Interviewer: The binder covers a surface of helices and an adjoining loop and strand on a putative pre-16S rRNA nuclease from Actinomycetota.

The target sequence is: MNRGRRLGIDVGAVRVGVAICDPDGVLATPLLTVRRDVDGGADLRAIAGLVAEHDAVGVVVGLPRTLAGREGLAAEAARGFADALSGVLDVPVELSDERLTTVVATRQLRERGVKGRKQRAVVDQAAAVAILQGWLDARRLG

The starting 80-residue minibinder is: DESEKELVFTVKNSKGKEYRFTGIPFFLDKGVLFKFSVYPVDSSEEDGKTMFLFLPPGYHPPSKYSKEEIEYRMRIFLDQ

Modelled complex:
């Protein structure tokens, strides 16, 4: 199995969540959150910097779909973000269908409001980790 | 009202040192989310690190597959 760290990306309207994995692709952990910058591209540059800093071998971007498999505005934003990243990176950028992970349920907790500040912070940090972990698990556990 | 009980795991790193992972699950429609506090067994949580763990469907505790997989990920976390 090719060793190497990968980044996981949760493209939100306001923030972009970033996760990273160990070189053996077993565990995803939170890395950081950056502000979305549609016009200026600062979010893309920050992520490209992380790829270089950590010698990442690939990037996984979450693709939000409804359970019926339809894509809306969030999916369009995620695809646009992945395309833009592919244009500035030398490593593969893949989309990962969020229907097959806990990302949907994690976002449902976020959308229903916050029962406590600690729970909302966990949800905000968790989406990128869930995206990357789901992708890793599919490759390792089959 | 009773909350989910706190789960406790004890796992050794590659040097044989034992660490305790404590946390509660957040059961979601499509899996479970943990936030574990991680500390040496002879220390307090105040000096601990945090591990996030997501388990998709089929890995919910107390499945025996979930325990072995969870502990494997905990060993990876400790050795990073």
């Amino acid at each position: 199995m090719n060793r190497g760290r990968r980044l996981g990306i949760d493209v939100g309207a306001v923030r972009v969540g970033v996760a990273i994995c160990d070189p053996d692709g077993v565990l995803a952990t939170p890395l950081l959150t950056v502000r979305r910058d549609v016009d200026g591209g600062a979010d893309l540059r920050a992520i490209a910097g992380l790829v270089a800093e950590h010698d990442a071998v690939g990037v996984v971007v979450g693709l939000p779909r409804t359970l019926a498999g339809r894509e809306g505005l969030a999916a369009e934003a995620a695809r646009g973000f992945a395309d833009a990243l592919s244009g500035v990176l030398d490593v593969p950028v893949e989309l990962s269908d969020e229907r097959l992970t806990t990302v949907v349920a994690t976002r449902q907790l976020r959308e229903r409001g916050v029962k406590g500040r600690k729970q909302r912070a966990v949800v905000d940090q968790a989406a990128a980790v869930a995206i990357l972990q789901g992708w890793l698990d599919a490759r390792r556990l089959g | 009202d009773e909350s989910e009980k706190e789960l406790v795991f004890t796992v050794k790193n590659s040097k044989g040192k034992e660490y305790r992972f404590t946390g509660i699950p957040f059961f979601l429609d499509k899996g479970v989310l943990f936030k574990f506090s991680v500390y040496p067994v002879d220390s307090s949580e105040e000096d601990g690190k945090t591990m996030f763990l997501f388990l998709p469907p089929g890995y919910h505790p107390p499945s025996k597959y979930s325990k072995e997989e969870i502990e494997y990920r905990m060993r990876i976390f400790l050795d990073q």

How do they meet?

Designer: The binder's strands and helix lie against mostly nonpolar patches, while its E69 and R73 form salt bridges with target R140 and D137. All structures and binding outcomes here are computed predictions, not measurements.

Interviewer: What about L to Y at position 55, on a strand, with I to H at position 76, on the helix?

Designer: Predicted binding is about the same. Neither residue at 55 makes lasting contact. H76 keeps the packing against target D22 and V26, reaches D24 and hydrogen-bonds to D22, and the binder shifts. The start remains the running best.

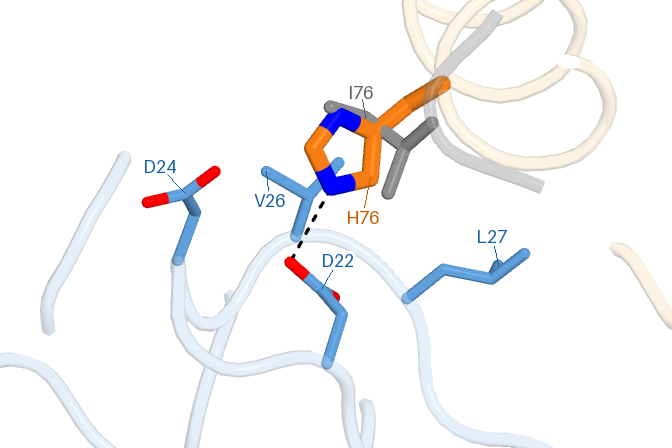
I to H at position 76 near target D22, D24 and V26, with the old side chain gray, the new orange and target residues blue. Each close-up shows one of several predicted models, with close polar atoms joined by dashes; a bond that most other predictions lack is treated as absent in the text.

Interviewer: And F to Y at position 54, on that strand?

Designer: The mutant ranks about level and is set aside. Either ring rests on target A130, and the hydroxyl finds no partner.

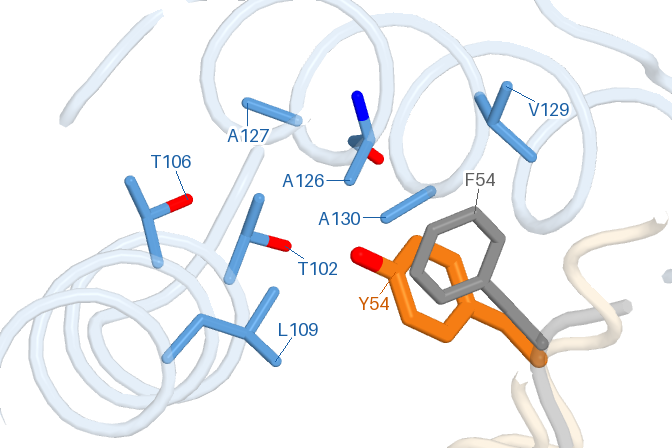
F to Y at position 54, near target A130.

Interviewer: V to L at position 32 and M to I at position 51, both on strands?

Designer: Predicted binding is weaker. Binder V32 has no stable contact, while M51 lies against target L27. Branched isoleucine may fit there less well than flexible methionine, but the mutant's placement is uncertain and either mutation could be responsible.

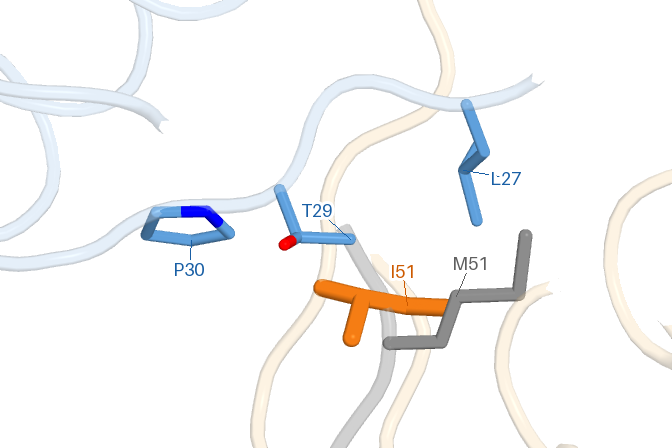
M to I at position 51, near target L27.

Interviewer: F to N at position 54, with F to Y at position 77 in the helix?

Designer: This ranks lower, with no reliable placement. The phenylalanines cover target A130 and L27, so added polarity may suit those nonpolar spots poorly.

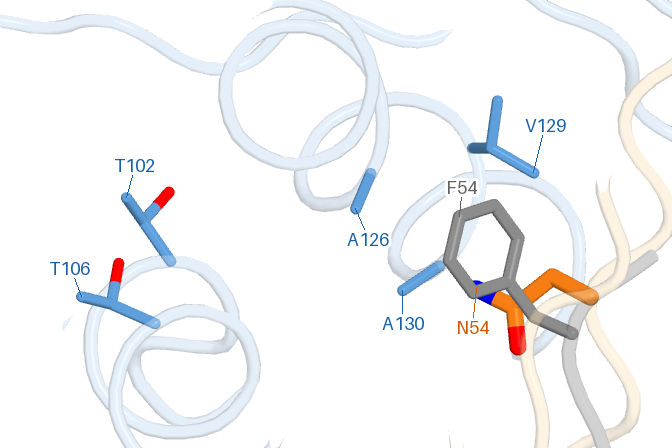
F to N at position 54, near target V129 and A130.

Interviewer: K to G at position 30, in a loop?

Designer: The mutation is computed to be favorable and joins the running best. The lysine only grazes target T101 and T102, and glycine makes no steady contact, though it may let the loop relax. Elsewhere, binder Y65 gains a hydrogen bond to target D137 and packing against L141.

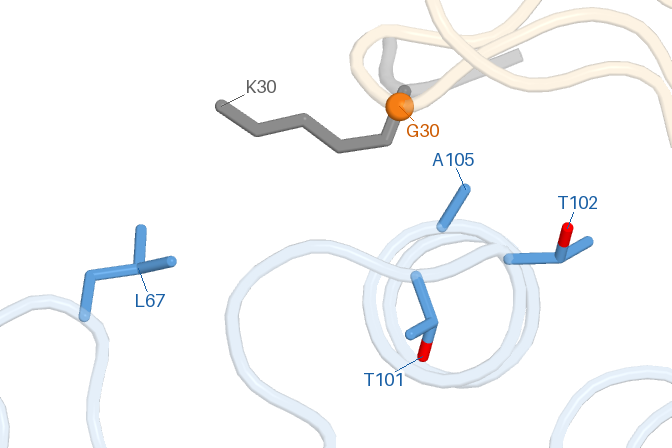
K to G at position 30, near target T101 and T102.

Interviewer: D to T at position 29, K to W at position 35 and F to Q at position 52?

Designer: The ranking hardly moves, so none is kept. In the loop, binder T29 brushes target T101. On the strands, W35 reaches target L109, V114 and V123, while Q52 trades target P30 and V122 for A126. Binder Y65 leaves target L141, so gains and losses may cancel.

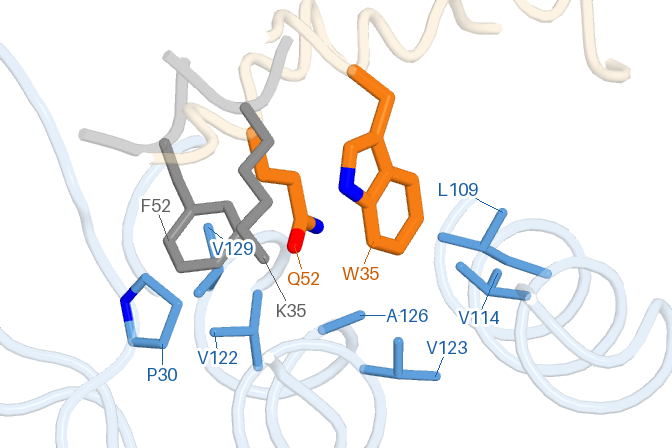
F to Q at position 52 and K to W at position 35, near target L109 and A126.

Interviewer: I to E at position 76?

Designer: This is expected to be a much weaker binder, and it cannot be placed confidently. Isoleucine sits against target D22 and V26. Since histidine is tolerated there, the likely problem is negative charge beside D22.

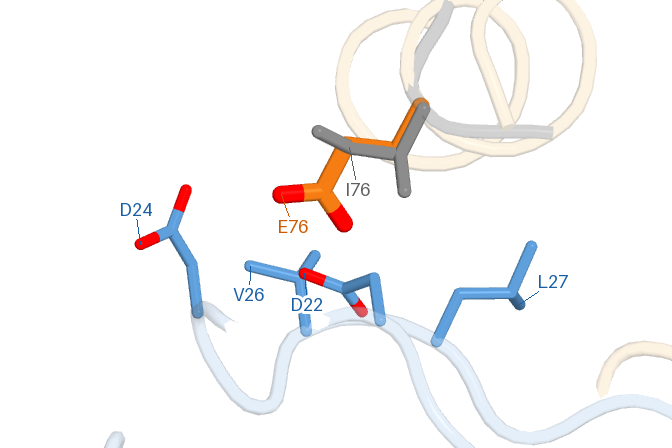
I to E at position 76, overlaid on the earlier pose near target D22 and V26.

Interviewer: K to I at position 35, Y to R at position 72 and F to L at position 77?

Designer: The mutant ranks far lower, its position unresolved. Binder K35 only skims target V122, whereas the helix rings Y72 and F77 cover target V26 and L27. Losing them is a plausible cause, though not isolated.

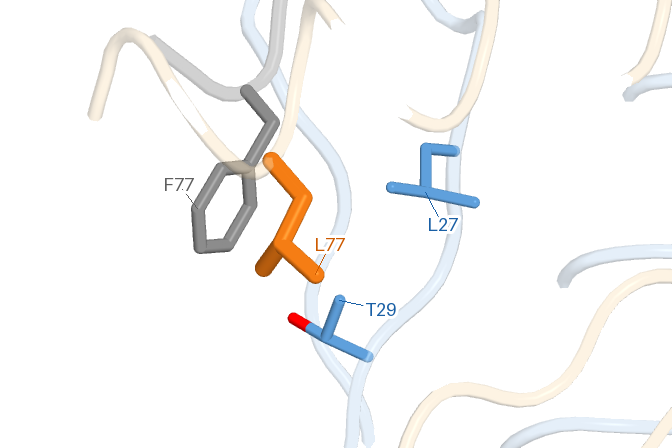
F to L at position 77, near target L27 and T29.

Interviewer: L to D at position 28, on a strand?

Designer: Predicted binding is little changed, and leucine stays. Packing against target A105 gives way to glancing contact with V104 and Q108, perhaps offset by binder P56 meeting target D137.

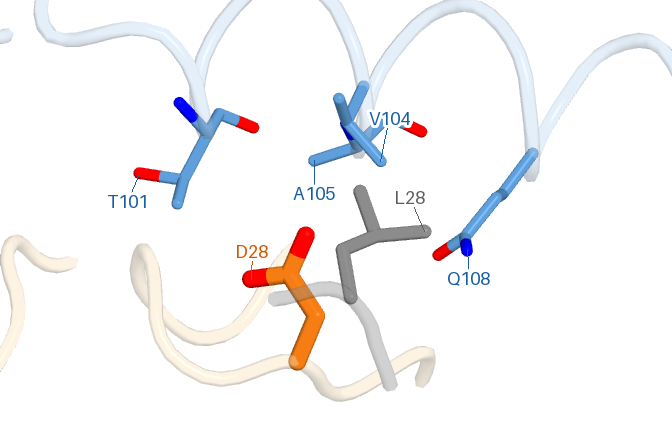
L to D at position 28 near target A105 and Q108, with the old binder overlaid on the new pose.

Interviewer: F to L at position 52 together with F to Y at position 54?

Designer: Predicted binding is stronger, and both carry forward. L52 keeps target P30 and V122 and adds A126. The ring at 54 moves from target T102, its partner in the running best, to A130 and Q133, and binder P56 gains target Q133 and D137. Tyrosine alone is neutral in the starting design, so the smaller leucine may help it settle.

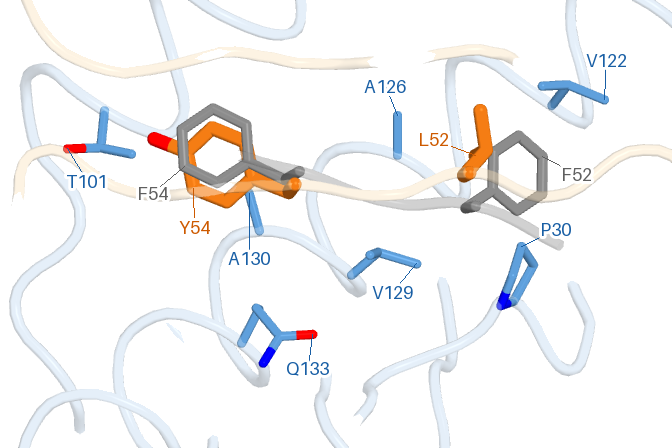
F to L at position 52 and F to Y at position 54, near target A126, A130 and Q133.

Interviewer: P to S at position 57?

Designer: It ranks about the same and is not kept. Neither loop residue holds a contact with the target.

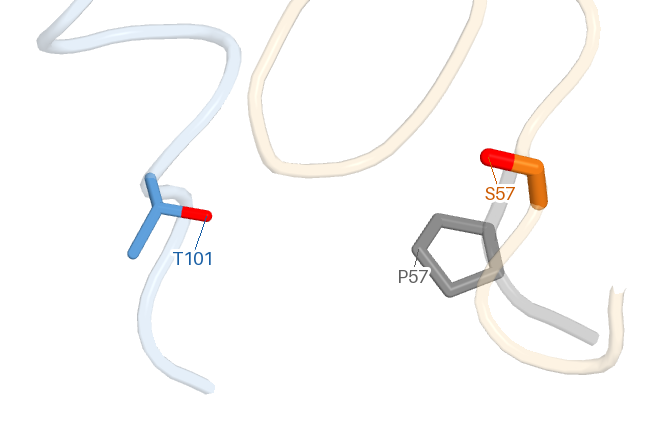
P to S at position 57, near target T101.

Interviewer: E to D at position 4, in a loop, and L to K at position 33, on a strand?

Designer: The pair is computed to be strongly unfavorable. Position 4 stays off the interface, and 33 merely brushes target L109 before and A126 after. Binder L52 loses target P30, and P56 loses target Q133. A charge near this nonpolar patch may disturb the sheet's seating.

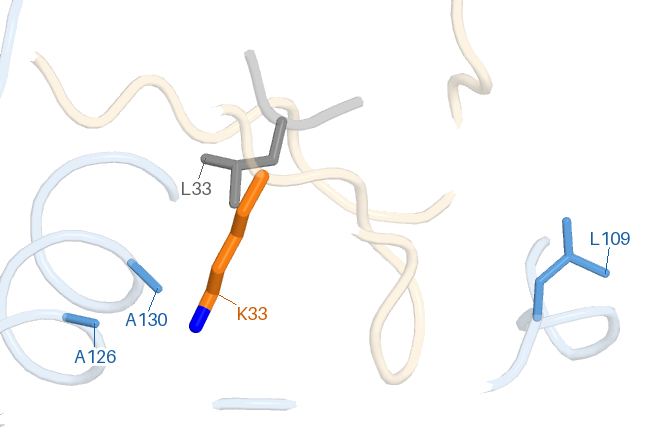
L to K at position 33, near target L109 and A126.

Interviewer: L to K at position 28, Y to I at position 59 and Y to W at position 72?

Designer: Predicted binding is far weaker. K28 loses target A105, and loop residue 59 moves from target A138 to D137 and L141. W72 keeps target V26 but also meets R140, whose salt bridge to binder E69 disappears. That loss may matter, but no single mutation can be blamed.

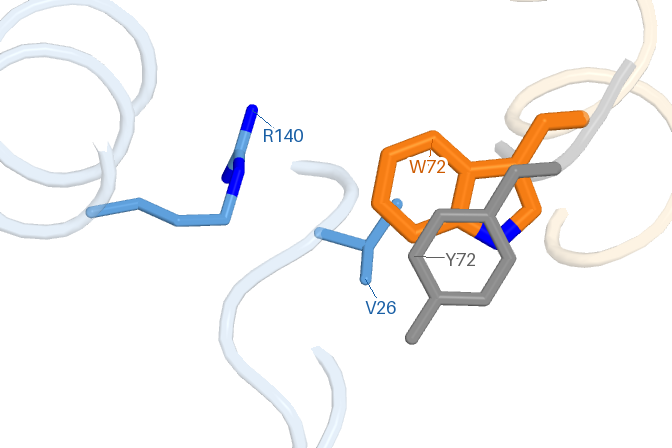
Y to W at position 72, near target V26 and R140.

Interviewer: Y to F at position 65, E to R at position 69 and R to H at position 73?

Designer: This ranks far lower and has no dependable pose. The mutations remove the loop hydroxyl and helix arginine that pair with target D137, and make the partner of target R140 positive. That probably dismantles the polar network.

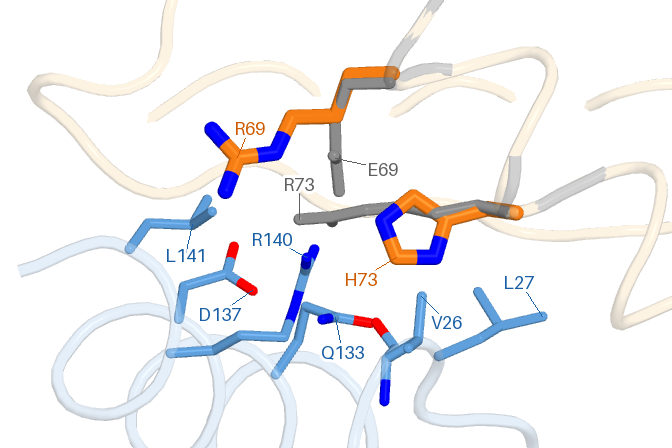
R to H at position 73 and E to R at position 69, overlaid on the earlier pose near target D137 and R140.

Interviewer: P to Y at position 56, Y to V at position 59 and I to V at position 76?

Designer: The mutant is expected to be a stronger binder and becomes the running best. Loop residue Y56 lies against target T102, Q133 and G134 and hydrogen-bonds to the A130 backbone. Binder Y54 gains hydrogen bonds to target T106 and the A126 backbone, as does the binder's D29 backbone to target T102. These may outweigh the loss of target A138 by V59, L27 by V76 and P30 by L52.

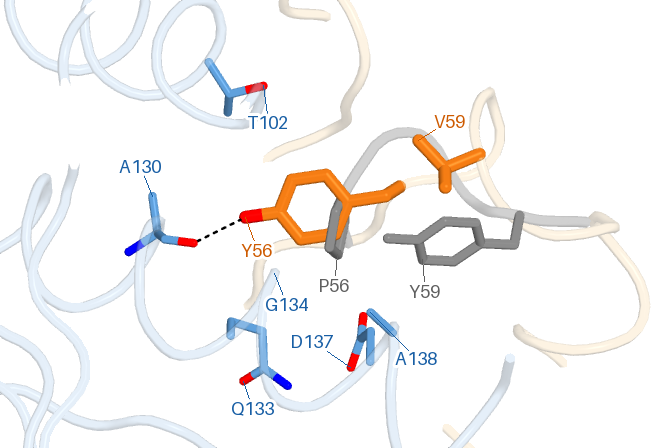
P to Y at position 56 and Y to V at position 59, near target A130, Q133 and A138.

Interviewer: L to Y at position 53, on a strand?

Designer: It is computed to be highly unfavorable. Tyrosine presses on target L27, which leucine only grazes, but the binder shifts and its D29 and Y54 lose their hydrogen bonds. The bulk seems to displace the sheet, even though binder L33 gains target L109.

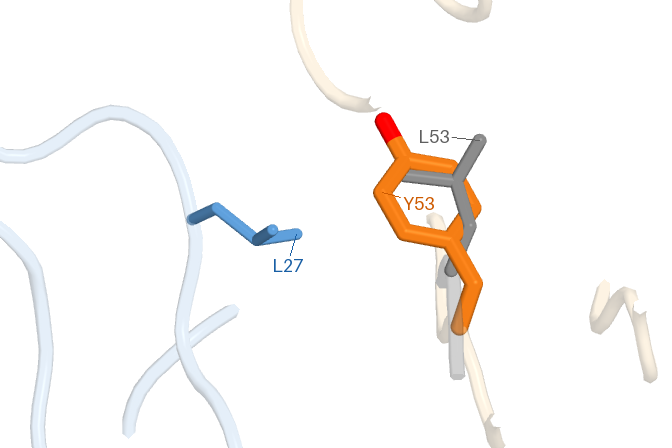
L to Y at position 53, near target L27.

Interviewer: Which design ranks highest overall?

Designer: The one carrying G30, L52, Y54, Y56, V59 and V76. It ranks far higher than the start, with a confidently predicted interface.

Its sequence is: DESEKELVFTVKNSKGKEYRFTGIPFFLDGGVLFKFSVYPVDSSEEDGKTMLLYLYPGVHPPSKYSKEEIEYRMRVFLDQ

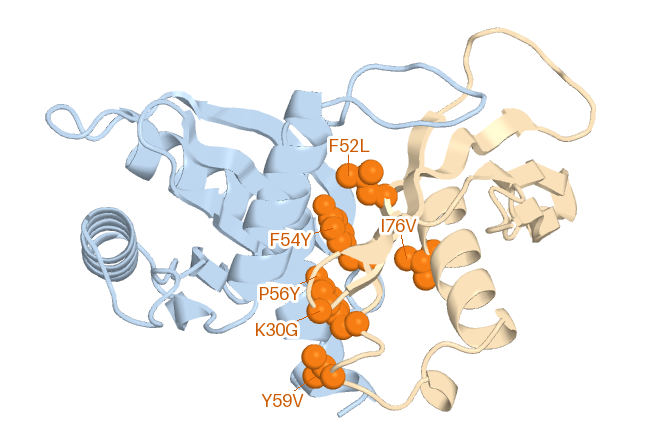
The final complex, with the target pale blue, the binder pale orange and side chains that differ from the start as orange spheres.

Interviewer: What does this target want from a binder?

Designer: The predictions favor tyrosines at 54 and 56, packing and hydrogen-bonding along the target's helices, with leucine beside them at 52. They favor nonpolar cover from binder M51, Y72, V76 and F77 over target V26 and L27, and glycine in the loop at 30. Binder Y65 and R73 supply a hydroxyl and a positive charge for target D137, and E69 a negative charge for target R140.

They disfavor an acid at 76 and a bulky tyrosine at 53. Less certainly, since those mutations come in groups, they disfavor lysine at 33, removing the helix's aromatic rings and breaking the salt bridges.